Nanobody variants against a Gemmiger DUF3846 protein

The target was a DUF3846 domain-containing protein from Gemmiger, or possibly one domain of it. The site centred on its strands, bordered by helical residues and acidic loops.

Target sequence: MNQNEEIRVLYVQPGKYPEEIKIPNTLETFQKYVCGSIESVRLDRDAYIICNDEGKLLPLPPNRLYGPTDFFAGPFLICGDGGEDLISLTDSQITKLQNMRKNITHP

Starting binder, a 116-residue nanobody: EVKLVESGGGLVQPGGSLRLSCAASGSAFILNIMGWYRQTPGKQRDLVADISRYGHIAYGDSVKGRFTISRDNTKNTVYLQMNSLKPEDTAVYYCYGLDQDLKRYWGQGTQVTVSS

The predicted pose of the binder on its target:
Amino acid sequence: MNQNEEIRVLYVQPGKYPEEIKIPNTLETFQKYVCGSIESVRLDRDAYIICNDEGKLLPLPPNRLYGPTDFFAGPFLICGDGGEDLISLTDSQITKLQNMRKNITHP
Amino acid sequence: EVKLVESGGGLVQPGGSLRLSCAASGSAFILNIMGWYRQTPGKQRDLVADISRYGHIAYGDSVKGRFTISRDNTKNTVYLQMNSLKPEDTAVYYCYGLDQDLKRYWGQGTQVTVSS
């Protein structure tokens, strides 16, 4: 059981650059960081965004645009996709995501 | 208990089409993500496509432009339209789901064979 293992993720807060943090790989921790119930959105083949399911309704502050017509409200996490579980982002993934010019990684 | 039931696999000639369906039963709620992985013998499962309950879509690189994923939330069902099929698409296709508690669900798999 790997419920107490920590994983390396990117923590994306409104108005701030993504921050690399290590957090326990537990539902309770993810809910804490996103300030409520979670929603999952696939970012790419190897990564998921974990965000607040009700952020627009609460509301939480606008954070990042997602595509041409949508946005994430409140803080969110970017995590690696291990297929059976969420996993640490690799160094390559972190570098790529922090260097992207897309709205998901810029304040 | 949530159960994923696939259908629509089979044998088809190169250039042909198939439509896969996967229904989630036993769930009172709409799954956050539904989609498809595929696996050939001796290899890891590879993402084919998935779609969020709000319509956010991702495709694997090898299927972009040929496959189309969609879902019907009222039926808790995901569909994969596979066009322009190639021998390289031969695999077992697994339906996949992810709920709001990050629990993952897998179907039993359906064989797709693309052969002359």

The site included the target strand running from I38 to D44, nearby Y48, the helical L27 and F30, and a loop from D81 to L86. Numbering is sequential along each chain and follows no antibody scheme, and all mutations are in the binder. Every structure and every change in binding was predicted by computation, and none was confirmed by measurement. Each variant was built on and compared with the incumbent, the best design up to that point.

1. D50N/D101F/R104N replaced three charged residues. D50 in CDR2 had formed a salt bridge with target R42, while in CDR3, D101 had rested against target L27 and R104 had paired with target D81 along the loop. As long as these mutations were included, the binder was predicted to underperform the incumbent by a wide margin. It could not be placed reliably on the target. Removing salt bridges may have contributed, but no single mutation could be blamed.

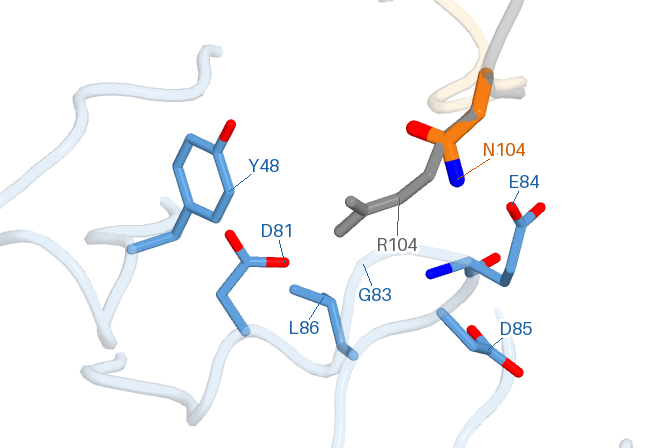
R104N, overlaid on the earlier pose near target D81 and G83 to L86, with the old side chain gray, the new one orange and target residues blue. In every panel, a dashed line is a polar contact in that particular model; the discussion ignores those that don't recur across predictions.

2. R53N/Y96W changed CDR2's R53, which had formed salt bridges with target E39 and D53, and CDR3's Y96, which had hydrogen-bonded to target Y48. With this pair, the modelled binder appeared to bind less tightly. N53 only grazed target E39, W96 made little contact, and binder L98 came away from target Y48. Losing a positive charge beside the acidic residues was a plausible cause, though the tryptophan may have shared responsibility.

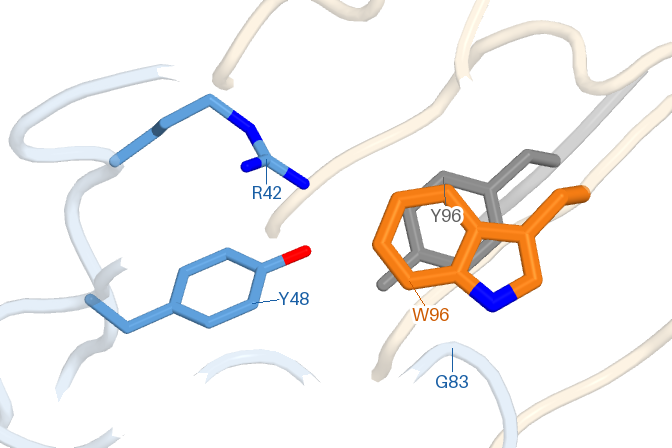
Y96W beside target R42, Y48 and G83.

3. I33A/D50S altered I33 in CDR1, which had lain against target S40 and Y48, and D50, the partner of target R42. These mutations in the binder made it likely a far poorer binder than the incumbent, according to the prediction. No dependable pose emerged. Alanine offers less hydrophobic surface and serine carries no charge, so either could have loosened the hold on the strands.

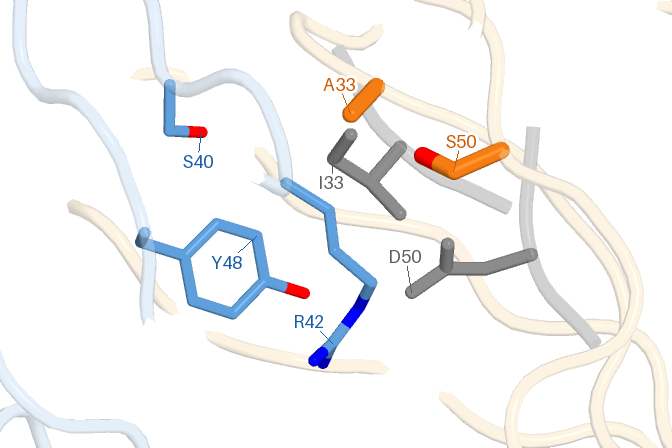
D50S and I33A with target S40, R42 and Y48.

4. R53S/Y54F changed neighbours in CDR2: R53 had paired with target E39 and D53, and Y54 had leaned on target E39. With both included, the binder was expected to fall short of the incumbent. F54 kept the ring contact and binder Y96 gained a hydrogen bond to target R42, but S53 scarcely reached the target. Together with variant 2, this suggested that the acidic pair favored arginine over a short neutral residue.

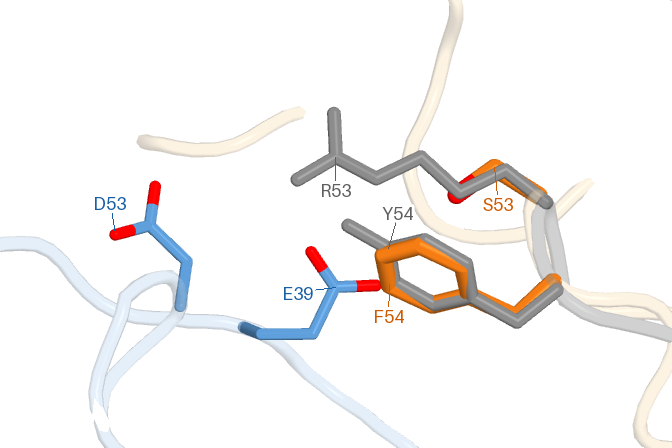
Y54F and R53S near target E39 and D53.

5. L98I/D101T/L102W lay entirely in CDR3. L98 had touched target Y48, D101 had touched target L27, and L102 had nestled among target F30, I38 and L86. With these mutations, predicted binding was much weaker. The model found no trustworthy arrangement of the complex. Tryptophan may have fitted the hydrophobic patch poorly, or the two beta-branched residues may have distorted the loop.

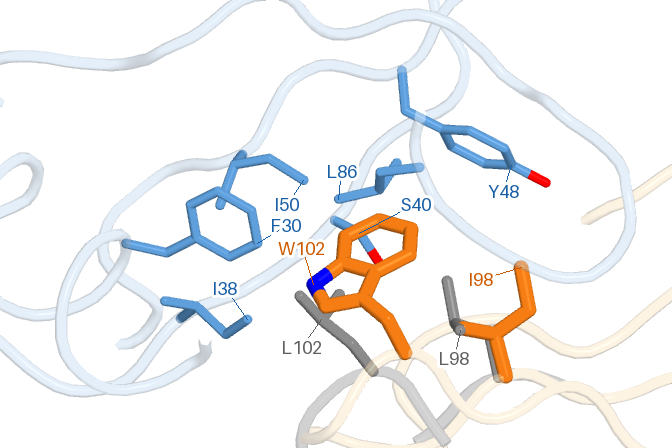
L102W and L98I among target F30, I38, Y48 and L86.

6. I33P/L102I replaced I33, which had contacted target S40 and Y48, and L102, from the patch of target F30, I38 and L86. The computed verdict was a far poorer binder than the incumbent. Its position on the target was again uncertain. Proline restricts the backbone and removes an amide hydrogen, while isoleucine branches earlier than leucine, so either could have upset the fit.

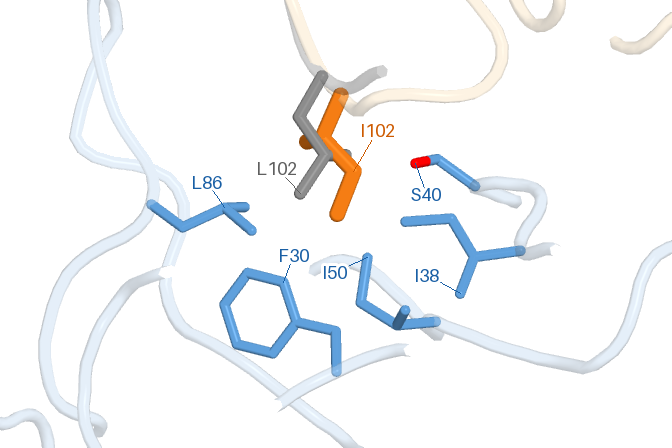
L102I facing target F30, I38 and L86.

7. A58Y/Q100V changed A58 in CDR2, which had touched target R42, and Q100 in CDR3, which had only skimmed target L27, I38 and D53. With these included, the binder was predicted to outbind the incumbent, and it became the new incumbent. Y58 spread across target R42, D44 and R45 and hydrogen-bonded to the backbone of that R45, while V100 stayed peripheral. Binder Y96 gained a hydrogen bond to target R42. Against this, binder N32 lost its hydrogen bond to target E39, binder D46 lost its salt bridge to target R45, and binder R104 sat near the like charge of target R42. The tyrosine's wider reach probably explained the gain, although it was not tested alone.

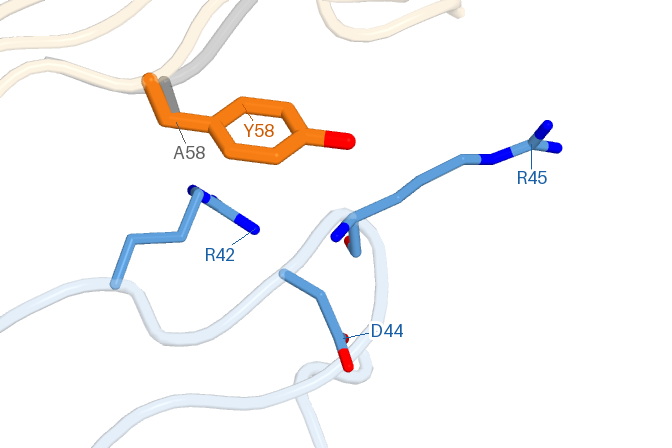
A58Y alongside target R42, D44 and R45.

8. S52T/D101E/R104F changed S52 in CDR2, which had brushed target E39 and S40, and D101, which had touched target L27. R104 had bonded to target D81, Y48 and the G83 backbone, close to target R42. With this set, the modelled binder appeared to bind more tightly and took over as incumbent. T52 met target V41, E101 stayed against target L27, and F104 covered target Y48 and G83 through L86. Binder N32 and W106 gained hydrogen bonds to the target backbone at I38 and G83 respectively, and binder I33 reached target V41 as binder H56 left it. Broad aromatic packing and relief of charge repulsion may have outweighed the lost salt bridge, but the credit could not be divided among the mutations.

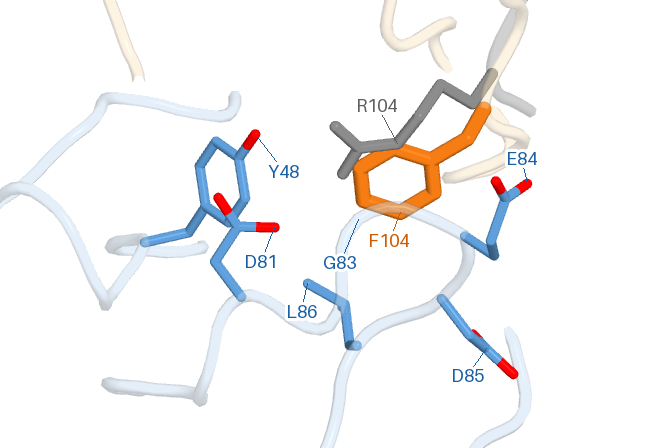
R104F with target Y48, D81 and G83 to L86.

9. A28D/F29V/H56I changed two CDR1 residues with no lasting target contact, plus H56 in CDR2, which had touched target Y66 and hydrogen-bonded to target D70. The prediction put this binder on par with the incumbent, which stayed. D28 and V29 remained off the interface. I56 lay against target V41 and Y66, and binder Y58 lost its packing against target R45. Hydrophobic contact may have made up for the missing hydrogen bond.

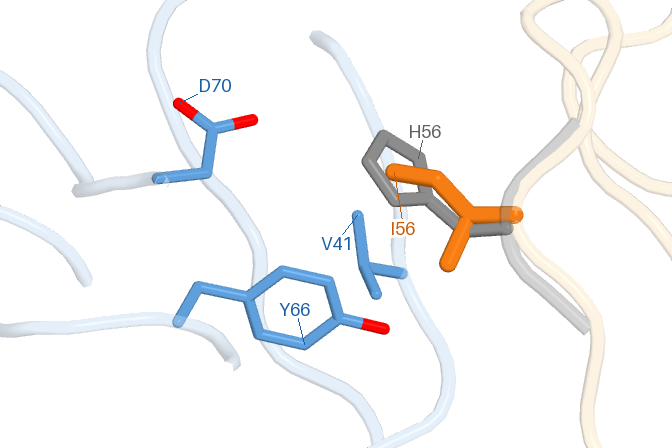
H56I near target V41, Y66 and D70.

10. L31I/H56I combined a change at L31 in CDR1, which had no persistent target contact, with replacement of the histidine beside target Y66 and D70. The binder was expected to track the incumbent closely and was not carried forward. I31 stayed clear of the target, I56 again met target V41 and Y66, and binder L102 picked up target L27. These small shifts evidently brought no net advantage.

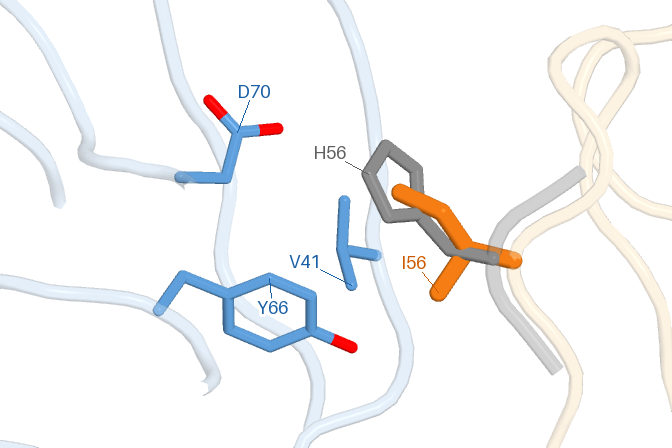
H56I with target V41, Y66 and D70.

11. F29V/I57E/E101D changed F29 and CDR2's I57, neither in regular contact with the target, and shortened E101, which had rested on target L27. With these mutations, computed binding was weaker. D101 still touched target L27, and the other two stayed off the interface, so the contacts did not explain the decline. F29V had been tolerated in variant 9, which pointed toward I57E or E101D.

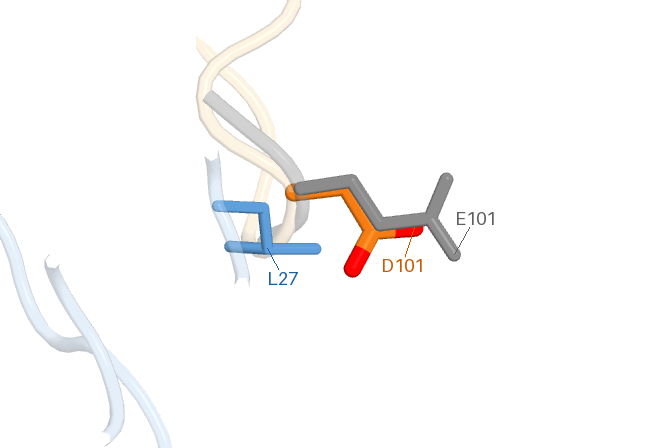
E101D beside target L27.

12. N32P/D50G/Y54F replaced three polar residues. N32 in CDR1 had hydrogen-bonded to the target I38 backbone, D50 had paired with target R42, and Y54 had touched target E39 and hydrogen-bonded to target D53. The result was predicted to be a far poorer binder than the incumbent. No reliable pose was obtained. Each mutation removed a polar side-chain group, and proline and glycine could also have altered the loops' shapes.

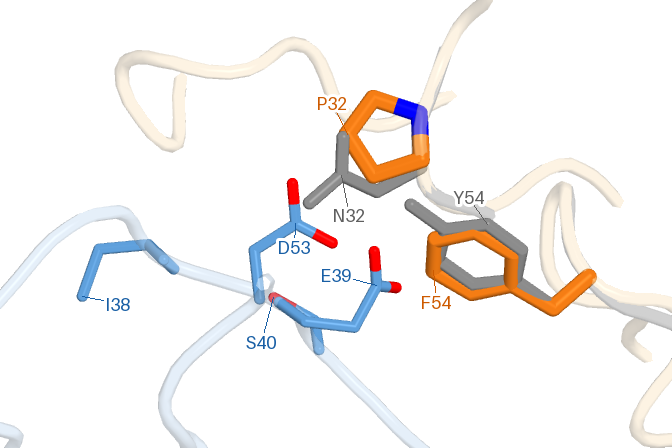
Y54F and N32P, overlaid on the earlier pose near target I38, E39, S40 and D53.

13. L98Y/V100L enlarged two CDR3 residues: L98 had sat against target Y48, and V100 had made only glancing contact with target L27 and I38. With these included, the binder was predicted to fall far below the incumbent. Y98 touched target Y48 and hydrogen-bonded to target S40, while L100 remained marginal. Binder N32 shifted its backbone bond from target I38 to S40, binder I33 left target V41, and binder F104 left target L86, although binder L102 gained target L27. The tyrosine seemed to win its new bond by displacing its neighbours.

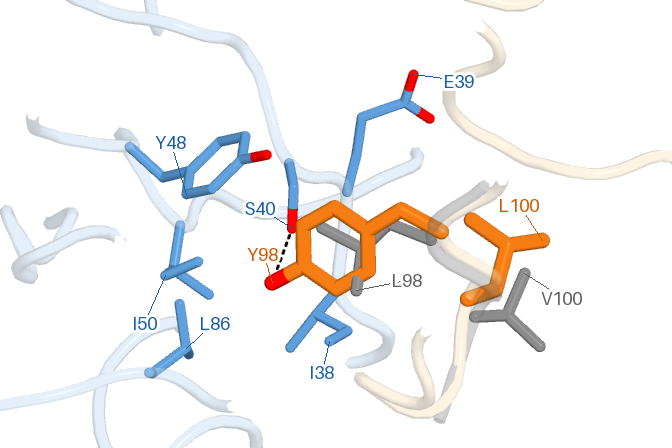
L98Y and V100L near target I38, S40 and Y48.

14. F29V/H56I changed F29, away from the interface, and H56, which had contacted target Y66 and D70. With this pair, the modelled binder appeared to bind just as tightly, and the incumbent remained. V29 made no lasting contact, and I56 lay against target V41 and Y66. The match with variant 9 implied that A28D had mattered little there.

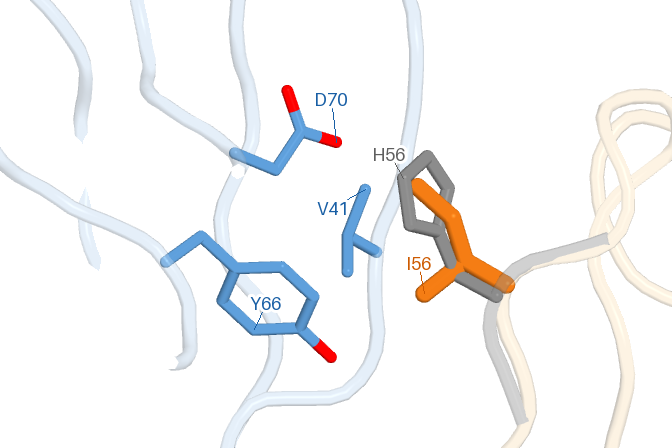
H56I among target V41, Y66 and D70.

15. T52V/L98V/L102F changed T52, against target V41, L98, against target Y48, and L102, among target F30, I38 and L86. The calculation made this likely a much poorer binder than the incumbent. V52 kept its contact, but V98 hardly reached target Y48, and F102 left target F30 while gaining S40 and I50. Binder N32 traded the target I38 backbone for S40, binder H56 replaced I33 against target V41, and binder Y54 lost its bond to target D53. Both leucine positions appeared sensitive to shape, with hydrophobicity alone insufficient.

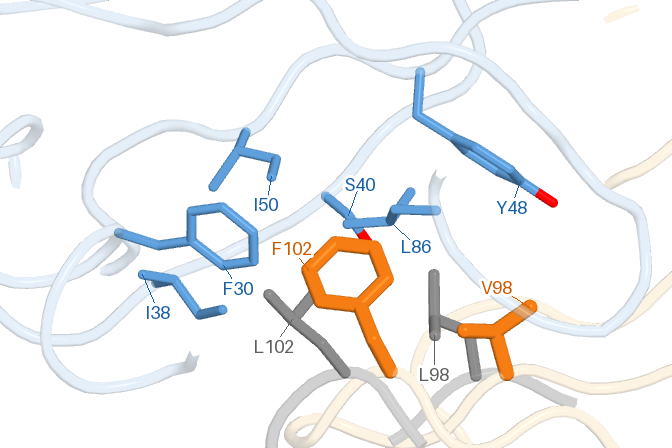
L102F and L98V with target F30, I38, S40, Y48, I50 and L86.

16. D50E/F104T lengthened the partner of target R42 and replaced the ring that had covered target Y48 and G83 through L86. With both included, the binder was expected to trail the incumbent badly. E50 kept the salt bridge and added a hydrogen bond to target Y48, but T104 only brushed target G83 and E84. Binder Y37 lost its bond to target D81, binder I33 left target V41, and binder N32 moved from the target I38 backbone to that of S40. Lost loop coverage was a likely cause, though the longer acid may also have shifted the interface.

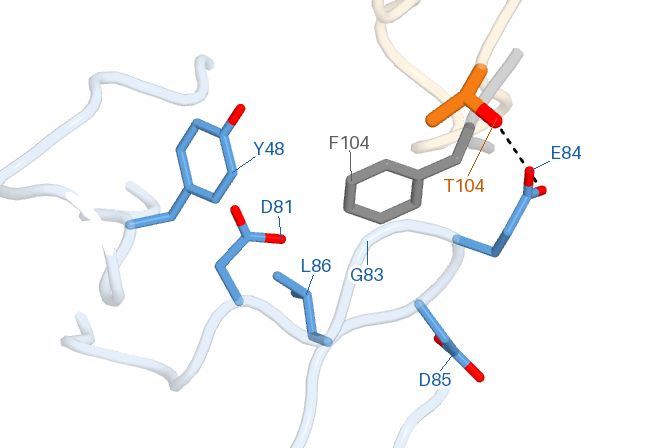
F104T with target Y48, D81 and G83 to L86.

17. M34L/H56I changed M34 in CDR1, which had no regular target contact, and H56, beside target Y66 and D70. With these mutations, predicted binding was about the same, and the incumbent was kept. L34 stayed off the interface, and I56 once more met target V41 and Y66. The hydrogen bond to target D70 again looked replaceable.

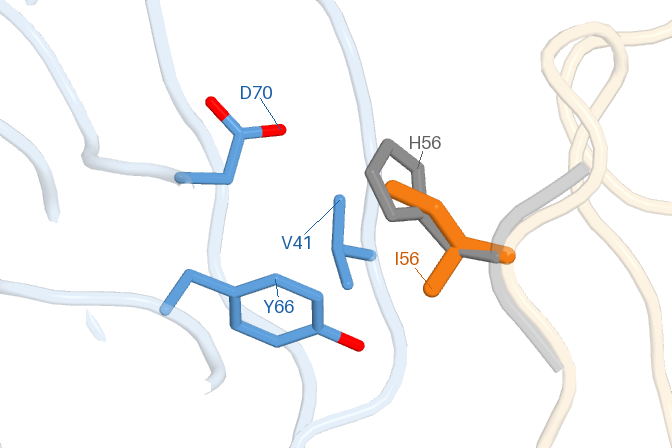
H56I next to target V41, Y66 and D70.

The best design overall was variant 8, carrying S52T/A58Y/Q100V/D101E/R104F. It was predicted to bind far better than the starting nanobody, with moderate confidence in the modelled interface.

Final sequence: EVKLVESGGGLVQPGGSLRLSCAASGSAFILNIMGWYRQTPGKQRDLVADITRYGHIYYGDSVKGRFTISRDNTKNTVYLQMNSLKPEDTAVYYCYGLDVELKFYWGQGTQVTVSS

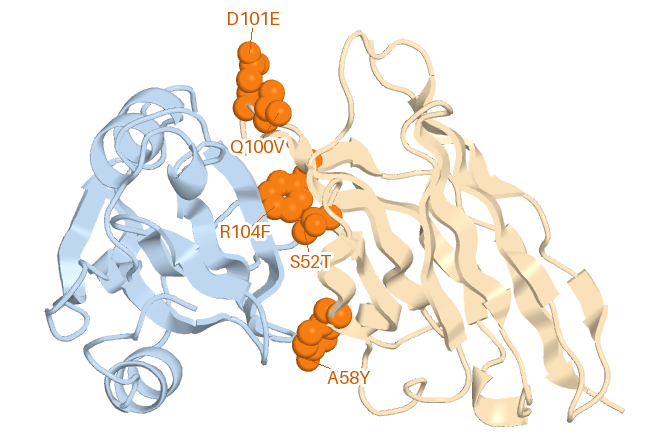
The final complex, with the target pale blue, the binder pale orange and side chains that differ from the start shown as orange spheres.

The predictions favored a binder that combined close hydrophobic packing with a few well-placed charges, although mutations always came in groups, so individual preferences remain inferences. Binder L102 suited the patch of target F30, I38 and L86, while binder L98 and I33 suited target Y48. Aromatic residues were favored on the flanks: binder Y58 along target R42, D44 and R45, and binder F104 over target Y48 and the G83 to L86 loop. The preferred charges were binder D50 opposite target R42, supported by hydrogen bonds from binder Y37 and Y96, and binder R53 opposite target E39 and D53. Binder T52 against target V41 and binder E101 against target L27 accompanied a predicted gain. Binder position 56 accepted histidine or isoleucine, and the changes tried at 28, 29, 31 and 34 appeared neutral.

The predictions argued against replacing binder D50, exchanging R53 for a short neutral residue, reshaping the leucines at 98 and 102, putting a small polar residue at 104, or introducing proline at 32 or 33. They also gave little reward to a new hydrogen bond when the surrounding packing was lost.